Student: The target is a GFA family protein from Pseudomonadota: MEDDAEHQRTGRCACGKVGFSVPDDPLIIHCCHCSYCQRETGSAFAINFLVEAKRVEWRGEPDIIDTPSVSGRGQLIFRCPDCGVALSSHYPSFGEALHFLRVGTFDDVSGIAPDVHIYTASKQDWVRLDDGAPTYEEYYRTRDHWDADKIGRLKKAMGK

The starting minibinder is: SEEIERRSRRLIQRIAELLERFKELLRKFKAGEISDAEQLETLELAIELMIMADMAYPEYDQEKIGKLLEEFGRTMAEDFSLDEIKVN

Folding the sequences together gives this model.
Amino acid sequence: MEDDAEHQRTGRCACGKVGFSVPDDPLIIHCCHCSYCQRETGSAFAINFLVEAKRVEWRGEPDIIDTPSVSGRGQLIFRCPDCGVALSSHYPSFGEALHFLRVGTFDDVSGIAPDVHIYTASKQDWVRLDDGAPTYEEYYRTRDHWDADKIGRLKKAMGK
Amino acid sequence: SEEIERRSRRLIQRIAELLERFKELLRKFKAGEISDAEQLETLELAIELMIMADMAYPEYDQEKIGKLLEEFGRTMAEDFSLDEIKVN
């Protein structure tokens, strides 16, 4: 049975060896301006598509790299073994329950925009935020951006 | 540096307040004294603290922030499962 392709997003590394497919139904999309995100990506920010890990269908096999972080908690970064492009992370608080997919690796970003901008205290000055999404110098209250459906999805993902 | 220090103190205070509220809600939950609204608040605080616990704050006071978030991590590992909280 063919699921409607219009509900799927796909992504890949630069060389094409590793890719993924995911329903276009994220828990939330963060644009994070923190200095660690800038350093780890080599860019002004990282855009993360948060989604239950079980909803991500991998093509090929990414390497999973235990990467130290400034907080000391680290993260597991999913990288192409050939070209090194990072496609996703697991963060320790969520174990393996969530993928933080890197929007920059999506094949078609049409219609993708951040739901929120976080850690704008570290935003590079030249970046202008006029997309209309709420901005936070640090972080937001969960009730302002997560509804009961999204909270329930996270509970289910963490409970497995 | 003064601005970074001020922001760091503000964030530390916010995390400390969230953690204290979270621990009080867990106490109520274990005692059977928690309302439905408080159960939802517990989940909301847990999500907020879980994401914040994994973020890097290199220009902030990592020692103080790290201590608070380590305490949250211990509380989550020892005293709480998201599955146990019901949402109406």

Every structure and every call on binding here is computed, not measured.

The first mutant is L11Y/I51L. Binder Leu11, in helix 1, rests on target Glu138, and Ile51, in helix 2, on target His30, Phe94 and Tyr139. Is it beneficial, detrimental or neutral?

Tutor: Beneficial, by prediction, so it becomes the baseline. Tyr11 keeps the Glu138 contact and also lies against target Tyr119, hydrogen-bonding to it. Leu51 trades His30 for target Trp146. Tyrosine's reach and hydroxyl plausibly help, though neither swap is tested alone.

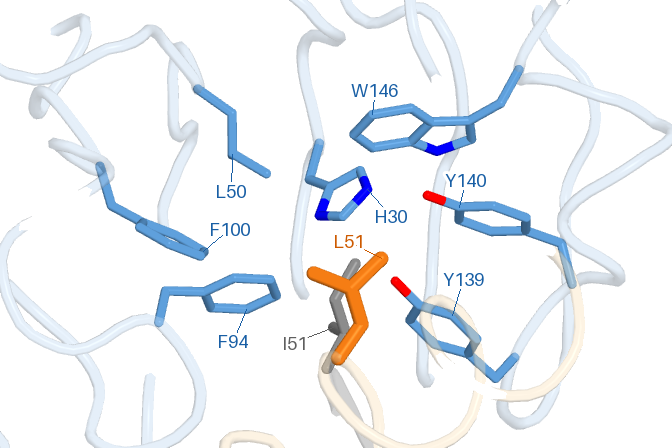
I51L near target His30, Phe94, Tyr139 and Trp146, with the old side chain gray, the new one orange and target residues blue. In every panel, a dashed line is a polar contact in that particular model; some don't hold up in repeat predictions, and the text doesn't count them.

Student: In helix 2, Leu43 touches target Ile151 and Lys155, while Ala53 grazes target Ser71, Arg73 and Ser93. Your call on L43E/A53K: keep, cut or indifferent?

Tutor: Indifferent; predicted binding is flat, and the baseline stays. Glu43 forms a salt bridge with Lys155, and Lys53 hydrogen-bonds to target Tyr91. Binder Asp54, however, exchanges its bonds to Ser93 for others, so gains and losses may cancel.

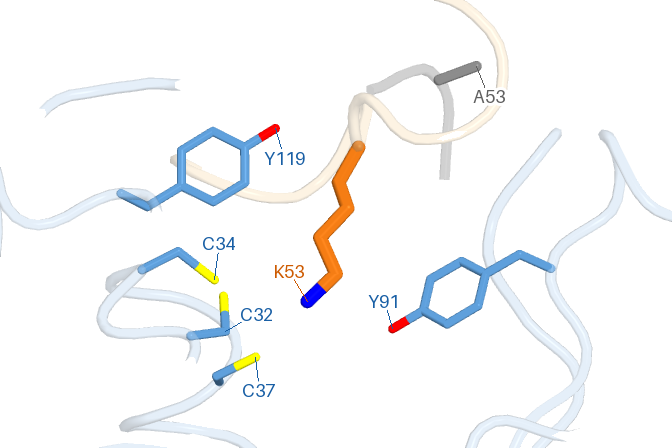
A53K near target Tyr91 and Tyr119, with the old binder laid onto the new pose.

Student: Binder Glu48 hydrogen-bonds through its backbone to target Thr142, and loop residue Leu82 leans on target Met158. Does E48M/L82Y hold on as well as before?

Tutor: No, it is predicted to hold far less well. Met48 settles against target Glu138 and Tyr139, Tyr82 finds no lasting partner, and the binder shifts, losing its Tyr11 contacts. Methionine may favor a different seating, but either swap could be responsible.

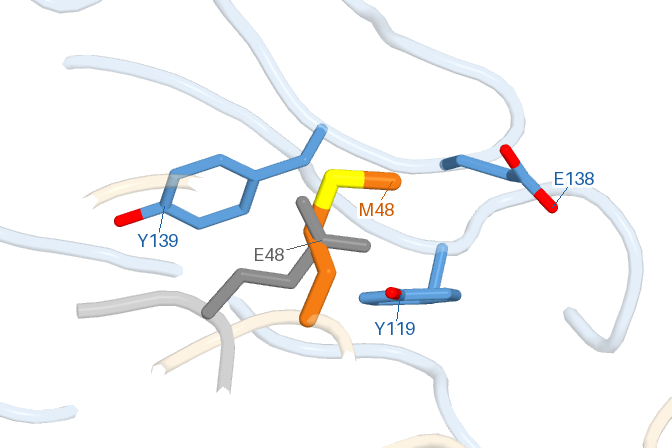
E48M near target Tyr119, Glu138 and Tyr139, with the old binder laid onto the new pose.

Student: Ile47, in helix 2, nestles among target Thr142, Ile151 and Leu154. Binder loop residue Tyr60 touches and hydrogen-bonds to target Glu138. What's the verdict on I47K/Y60K?

Tutor: Unfavorable, with much weaker predicted binding. The binder cannot be placed reliably, so its new contacts are unknown. A likely cost is putting lysine's charge into the largely nonpolar patch around position 47, though losing Tyr60 may also matter.

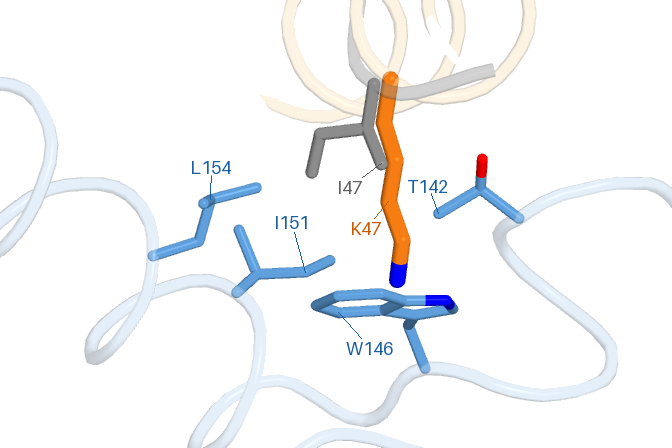
I47K laid onto the earlier pose, beside target Thr142, Trp146, Ile151 and Leu154.

Student: Arg7, in helix 1, skims target Ala121, Glu137 and Glu138. Binder loop residue Tyr57 contacts target Cys34 and Tyr119 and hydrogen-bonds to Ser122. Does R7D/Y57H improve affinity?

Tutor: No, predicted affinity drops sharply. His57 retains Tyr119 and Ser122 but loses Cys34, and binder Glu59 loses its bond to target Ser35. Asp7 hardly reaches Glu138, yet a negative charge near two glutamates may be repelled.

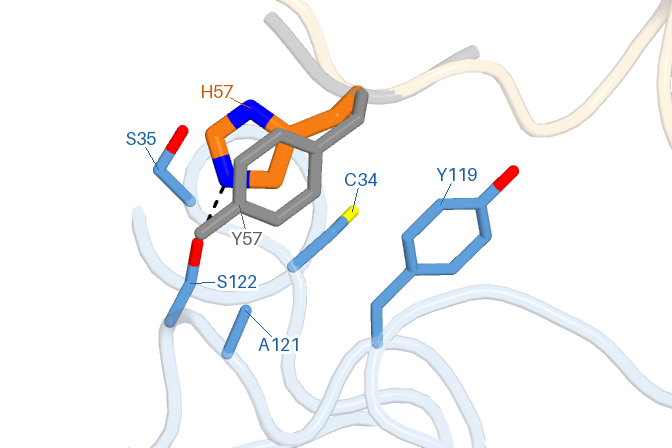
Y57H beside target Cys34, Ser35, Tyr119 and Ser122.

Student: M50F/Y57L changes that same tyrosine along with helix 2's Met50, which lies against target Ser93, Phe94 and Met158. Does binding go down?

Tutor: No, it is predicted to stay level. Phe50 keeps methionine's partners, while Leu57 holds only target Tyr119. This suggests that another large nonpolar group serves at position 50, and that Tyr57's hydrogen bonds are dispensable.

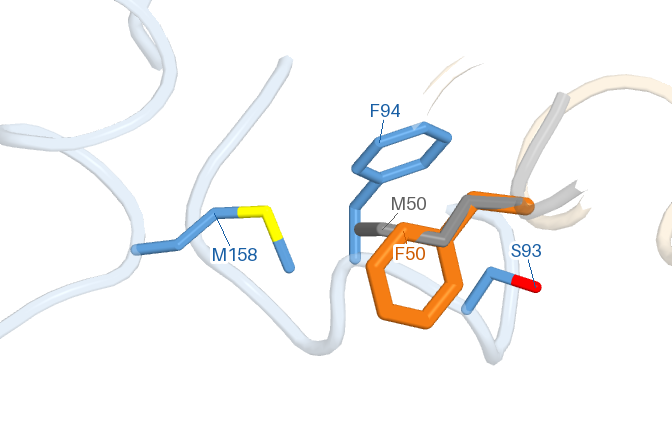
M50F against target Ser93, Phe94 and Met158.

Student: Near the binder's end, Leu82 touches target Met158, and Ile85's backbone hydrogen-bonds to target Lys155. Which label fits L82W/I85M: beneficial, detrimental or neutral?

Tutor: Beneficial in the predictions, and both swaps join the baseline. Trp82 spans Lys155 and Met158 and adds a backbone bond to Lys155, while Met85 preserves the existing one. The broad indole ring probably suits those long, carbon-rich side chains, although Met85 may contribute too.

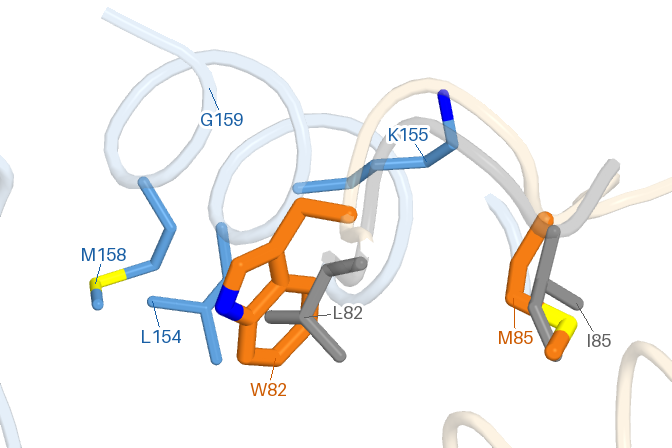
L82W/I85M beside target Leu154, Lys155 and Met158.

Student: In the loop after helix 2, Glu59 hydrogen-bonds to target Ser35, and Tyr60 to target Glu138. For E59H/Y60I, is it keep, cut or indifferent?

Tutor: Cut; modelled binding worsens. Neither new residue makes a stable contact, and binder Met55 and Tyr57 lose target Cys32 and Cys34, respectively. The original polar groups may anchor this loop, and isoleucine's side chain cannot hydrogen-bond.

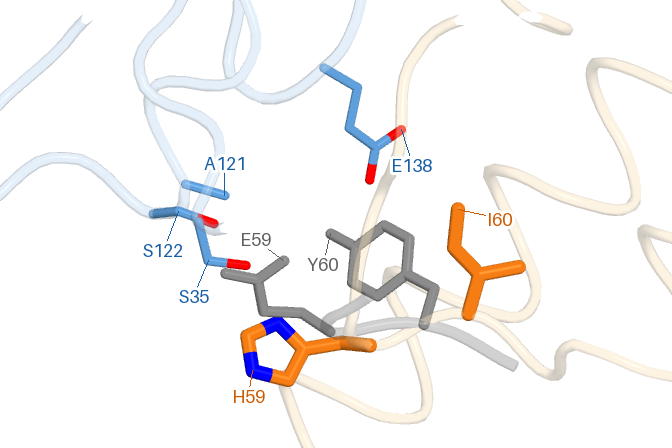
E59H/Y60I near target Ser35, Ser122 and Glu138.

Student: In helix 2, Glu44 makes a salt bridge with target Arg143 and a backbone bond to Thr142, while Met52 rests on target Tyr139. Does E44R/M52F grip as well as the baseline?

Tutor: No, its expected grip is far weaker, and no dependable arrangement emerges. Reversing the charge would set arginine against arginine, a plausible cause, but the rigid ring of Phe52 could also interfere.

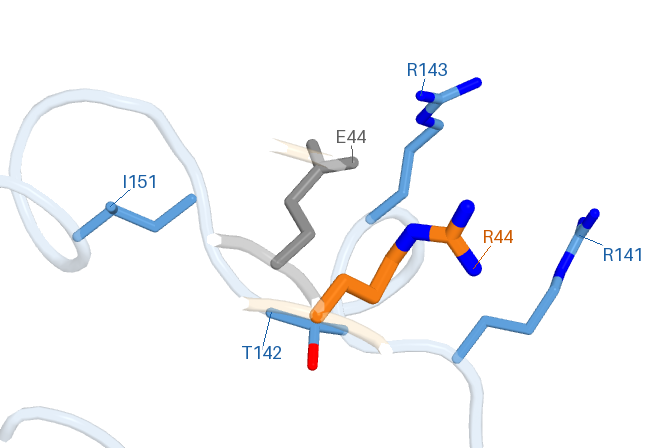
E44R laid onto the earlier pose, near target Arg141, Thr142 and Arg143.

Student: Binder Leu43 now touches target Ile151, and Leu51 sits among target His30, Phe94, Phe100 and Tyr139. What's the verdict on L43A/L51A?

Tutor: Neutral. Computed binding is about unchanged. Ala43 only brushes Ile151, and Ala51 keeps just Tyr139. Apparently neither leucine is essential, however well surrounded Leu51 looks.

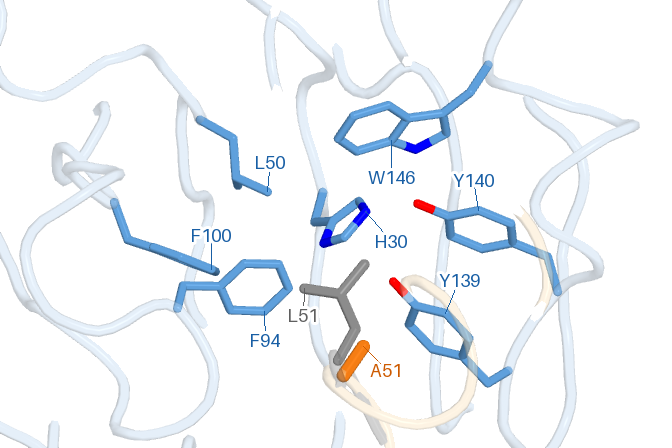
L51A among target His30, Phe94, Phe100 and Tyr139.

Student: Arg10, in helix 1, forms a salt bridge with target Glu138, and binder Glu48 has its backbone bond to target Thr142. Can you tell me whether R10K/E48Q raises affinity?

Tutor: Predicted affinity is steady. Lys10 has no persistent partner. Gln48 keeps the backbone bond, touches target Tyr139 and hydrogen-bonds to the backbone of target Tyr140. Those gains may offset the lost salt bridge, or the bridge may matter little.

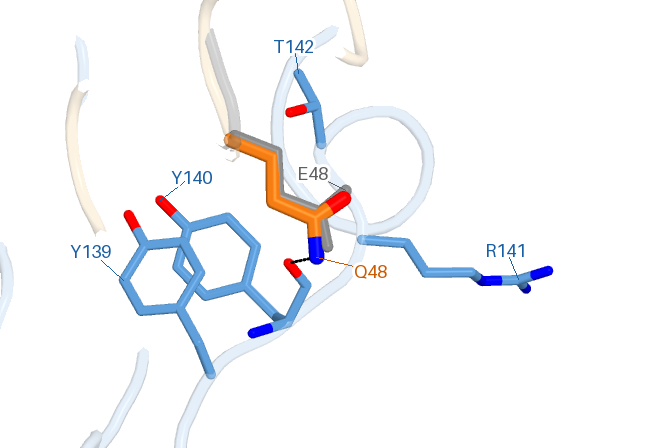
E48Q beside target Tyr139, Tyr140 and Thr142.

Student: L51F/M55L alters Leu51, in its aromatic pocket, and helix 2's Met55, which touches target Cys32 and Tyr119. Does binding fall?

Tutor: No, it stays level in the predictions. Phe51 adds target Leu50 and Trp146, while binder Ile47 loses Trp146. Leu55 trades Cys32 for target Tyr91. Filling the pocket may partly just redistribute contacts.

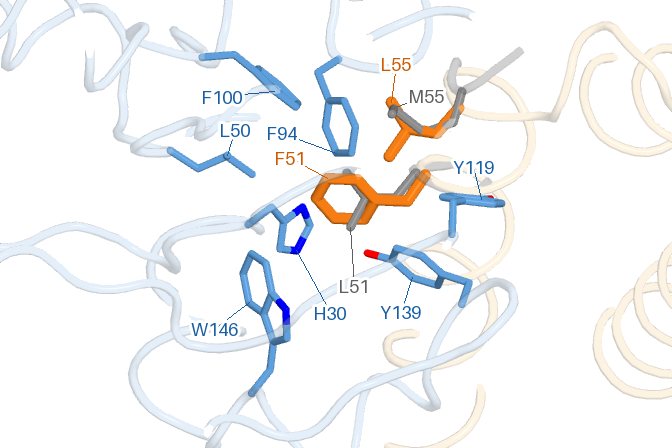
L51F/M55L among target Leu50, Phe94, Tyr119, Tyr139 and Trp146.

Student: Binder Ile47 fits against target Thr142, Trp146, Ile151 and Leu154, and loop residue Ala56 grazes target Cys34, Tyr36 and Ser71. Choose a label for I47W/A56Y.

Tutor: Detrimental, as modelled. Trp47 reaches target Leu50, Phe94 and Leu98 and hydrogen-bonds to Tyr139, but gives up Ile151. Tyr56 meets Ser71. Binder Glu48 and Ala53 lose their backbone bonds to the target, so the extra bulk may unsettle helix 2.

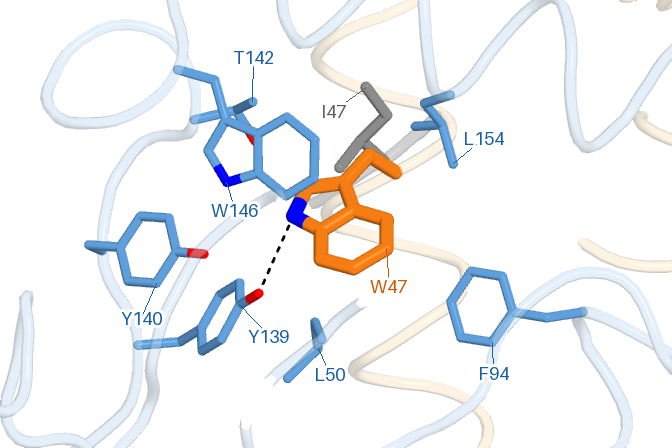
I47W among target Phe94, Tyr139, Thr142, Trp146 and Leu154.

Student: Binder Tyr57 now rests on target Cys34 and Tyr119, while loop residue Asp83 scarcely reaches target Lys155 and Gly159. Keep, cut or indifferent on Y57F/D83N?

Tutor: Indifferent; computed binding is flat. Phe57 keeps both partners and touches target Ser122, and Asn83 stays peripheral. Neither the hydroxyl nor the charge seems needed.

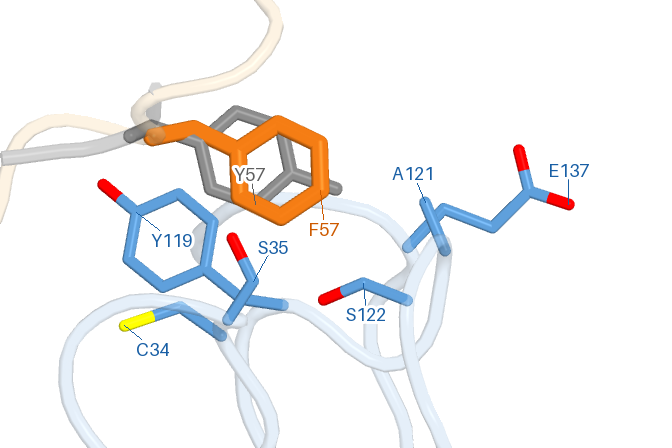
Y57F beside target Cys34, Tyr119 and Ser122.

Student: Binder Leu51 still contacts target His30, Phe94, Phe100 and Tyr139, and Tyr57 still meets target Cys34 and Tyr119. Does L51G/Y57P hold on as well?

Tutor: Yes, and it is predicted to hold even better, so both swaps are kept. Gly51 makes only faint contact, Pro57 retains Tyr119, and binder Arg7 now lies on target Ala121 and hydrogen-bonds to its backbone. The contacts don't readily explain the gain. Proline might stiffen the loop, but its effect cannot be separated from glycine's.

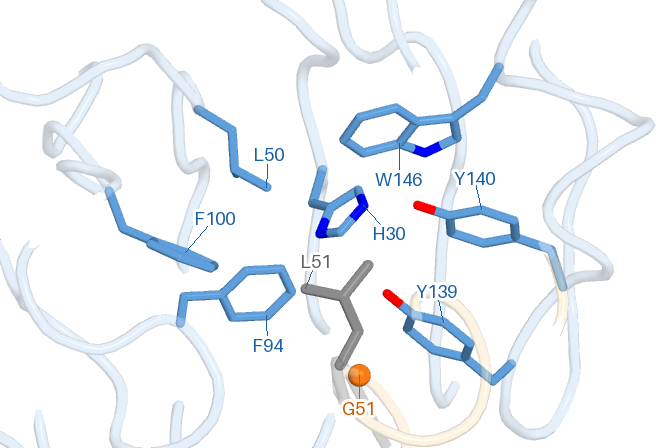
L51G among target His30, Phe94, Phe100 and Tyr139.

Student: Which design ranks highest overall?

Tutor: The one carrying L11Y/I51G/Y57P/L82W/I85M, predicted to bind far better than the start: SEEIERRSRRYIQRIAELLERFKELLRKFKAGEISDAEQLETLELAIELMGMADMAPPEYDQEKIGKLLEEFGRTMAEDFSWDEMKVN

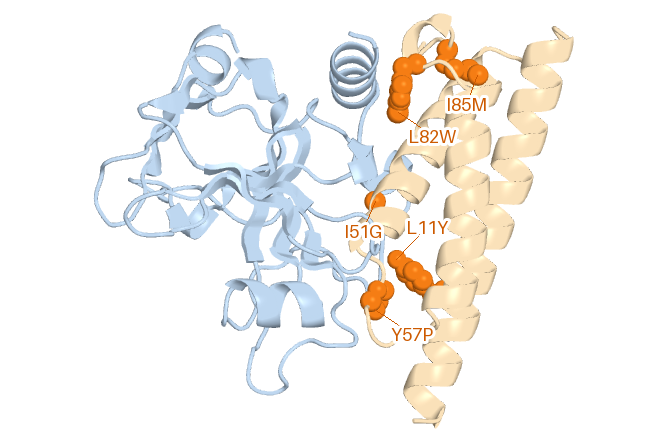
The whole final complex, with the target pale blue, the binder pale orange and side chains that differ from the start as orange spheres.

Student: What does this target want from a binder?

Tutor: The predictions favor a helix 2 that combines acidic and nonpolar side chains. Glu44 pairs with target Arg143, and Asp54, never varied, with target Arg73. Between them, medium-sized Ile47 meets target Trp146, Ile151 and Leu154, and methionine or phenylalanine at 50 covers target Phe94 and Met158.

Around that helix, the favored design has Tyr11 and Tyr60 at target Tyr119 and Glu138, Glu59 at target Ser35, Arg7 at target Ala121, and Trp82 across target Lys155 and Met158. Binder position 51 accepts many sizes and 57 several nonpolar shapes, with glycine and proline together ranking best.

Because the swaps come in pairs, the cautions are inferences. The predictions argue against charge or great bulk at binder position 47, a positive charge at 44, a negative one at 7, methionine in place of a polar residue at 48, and removing the hydrogen bonds at 59 and 60.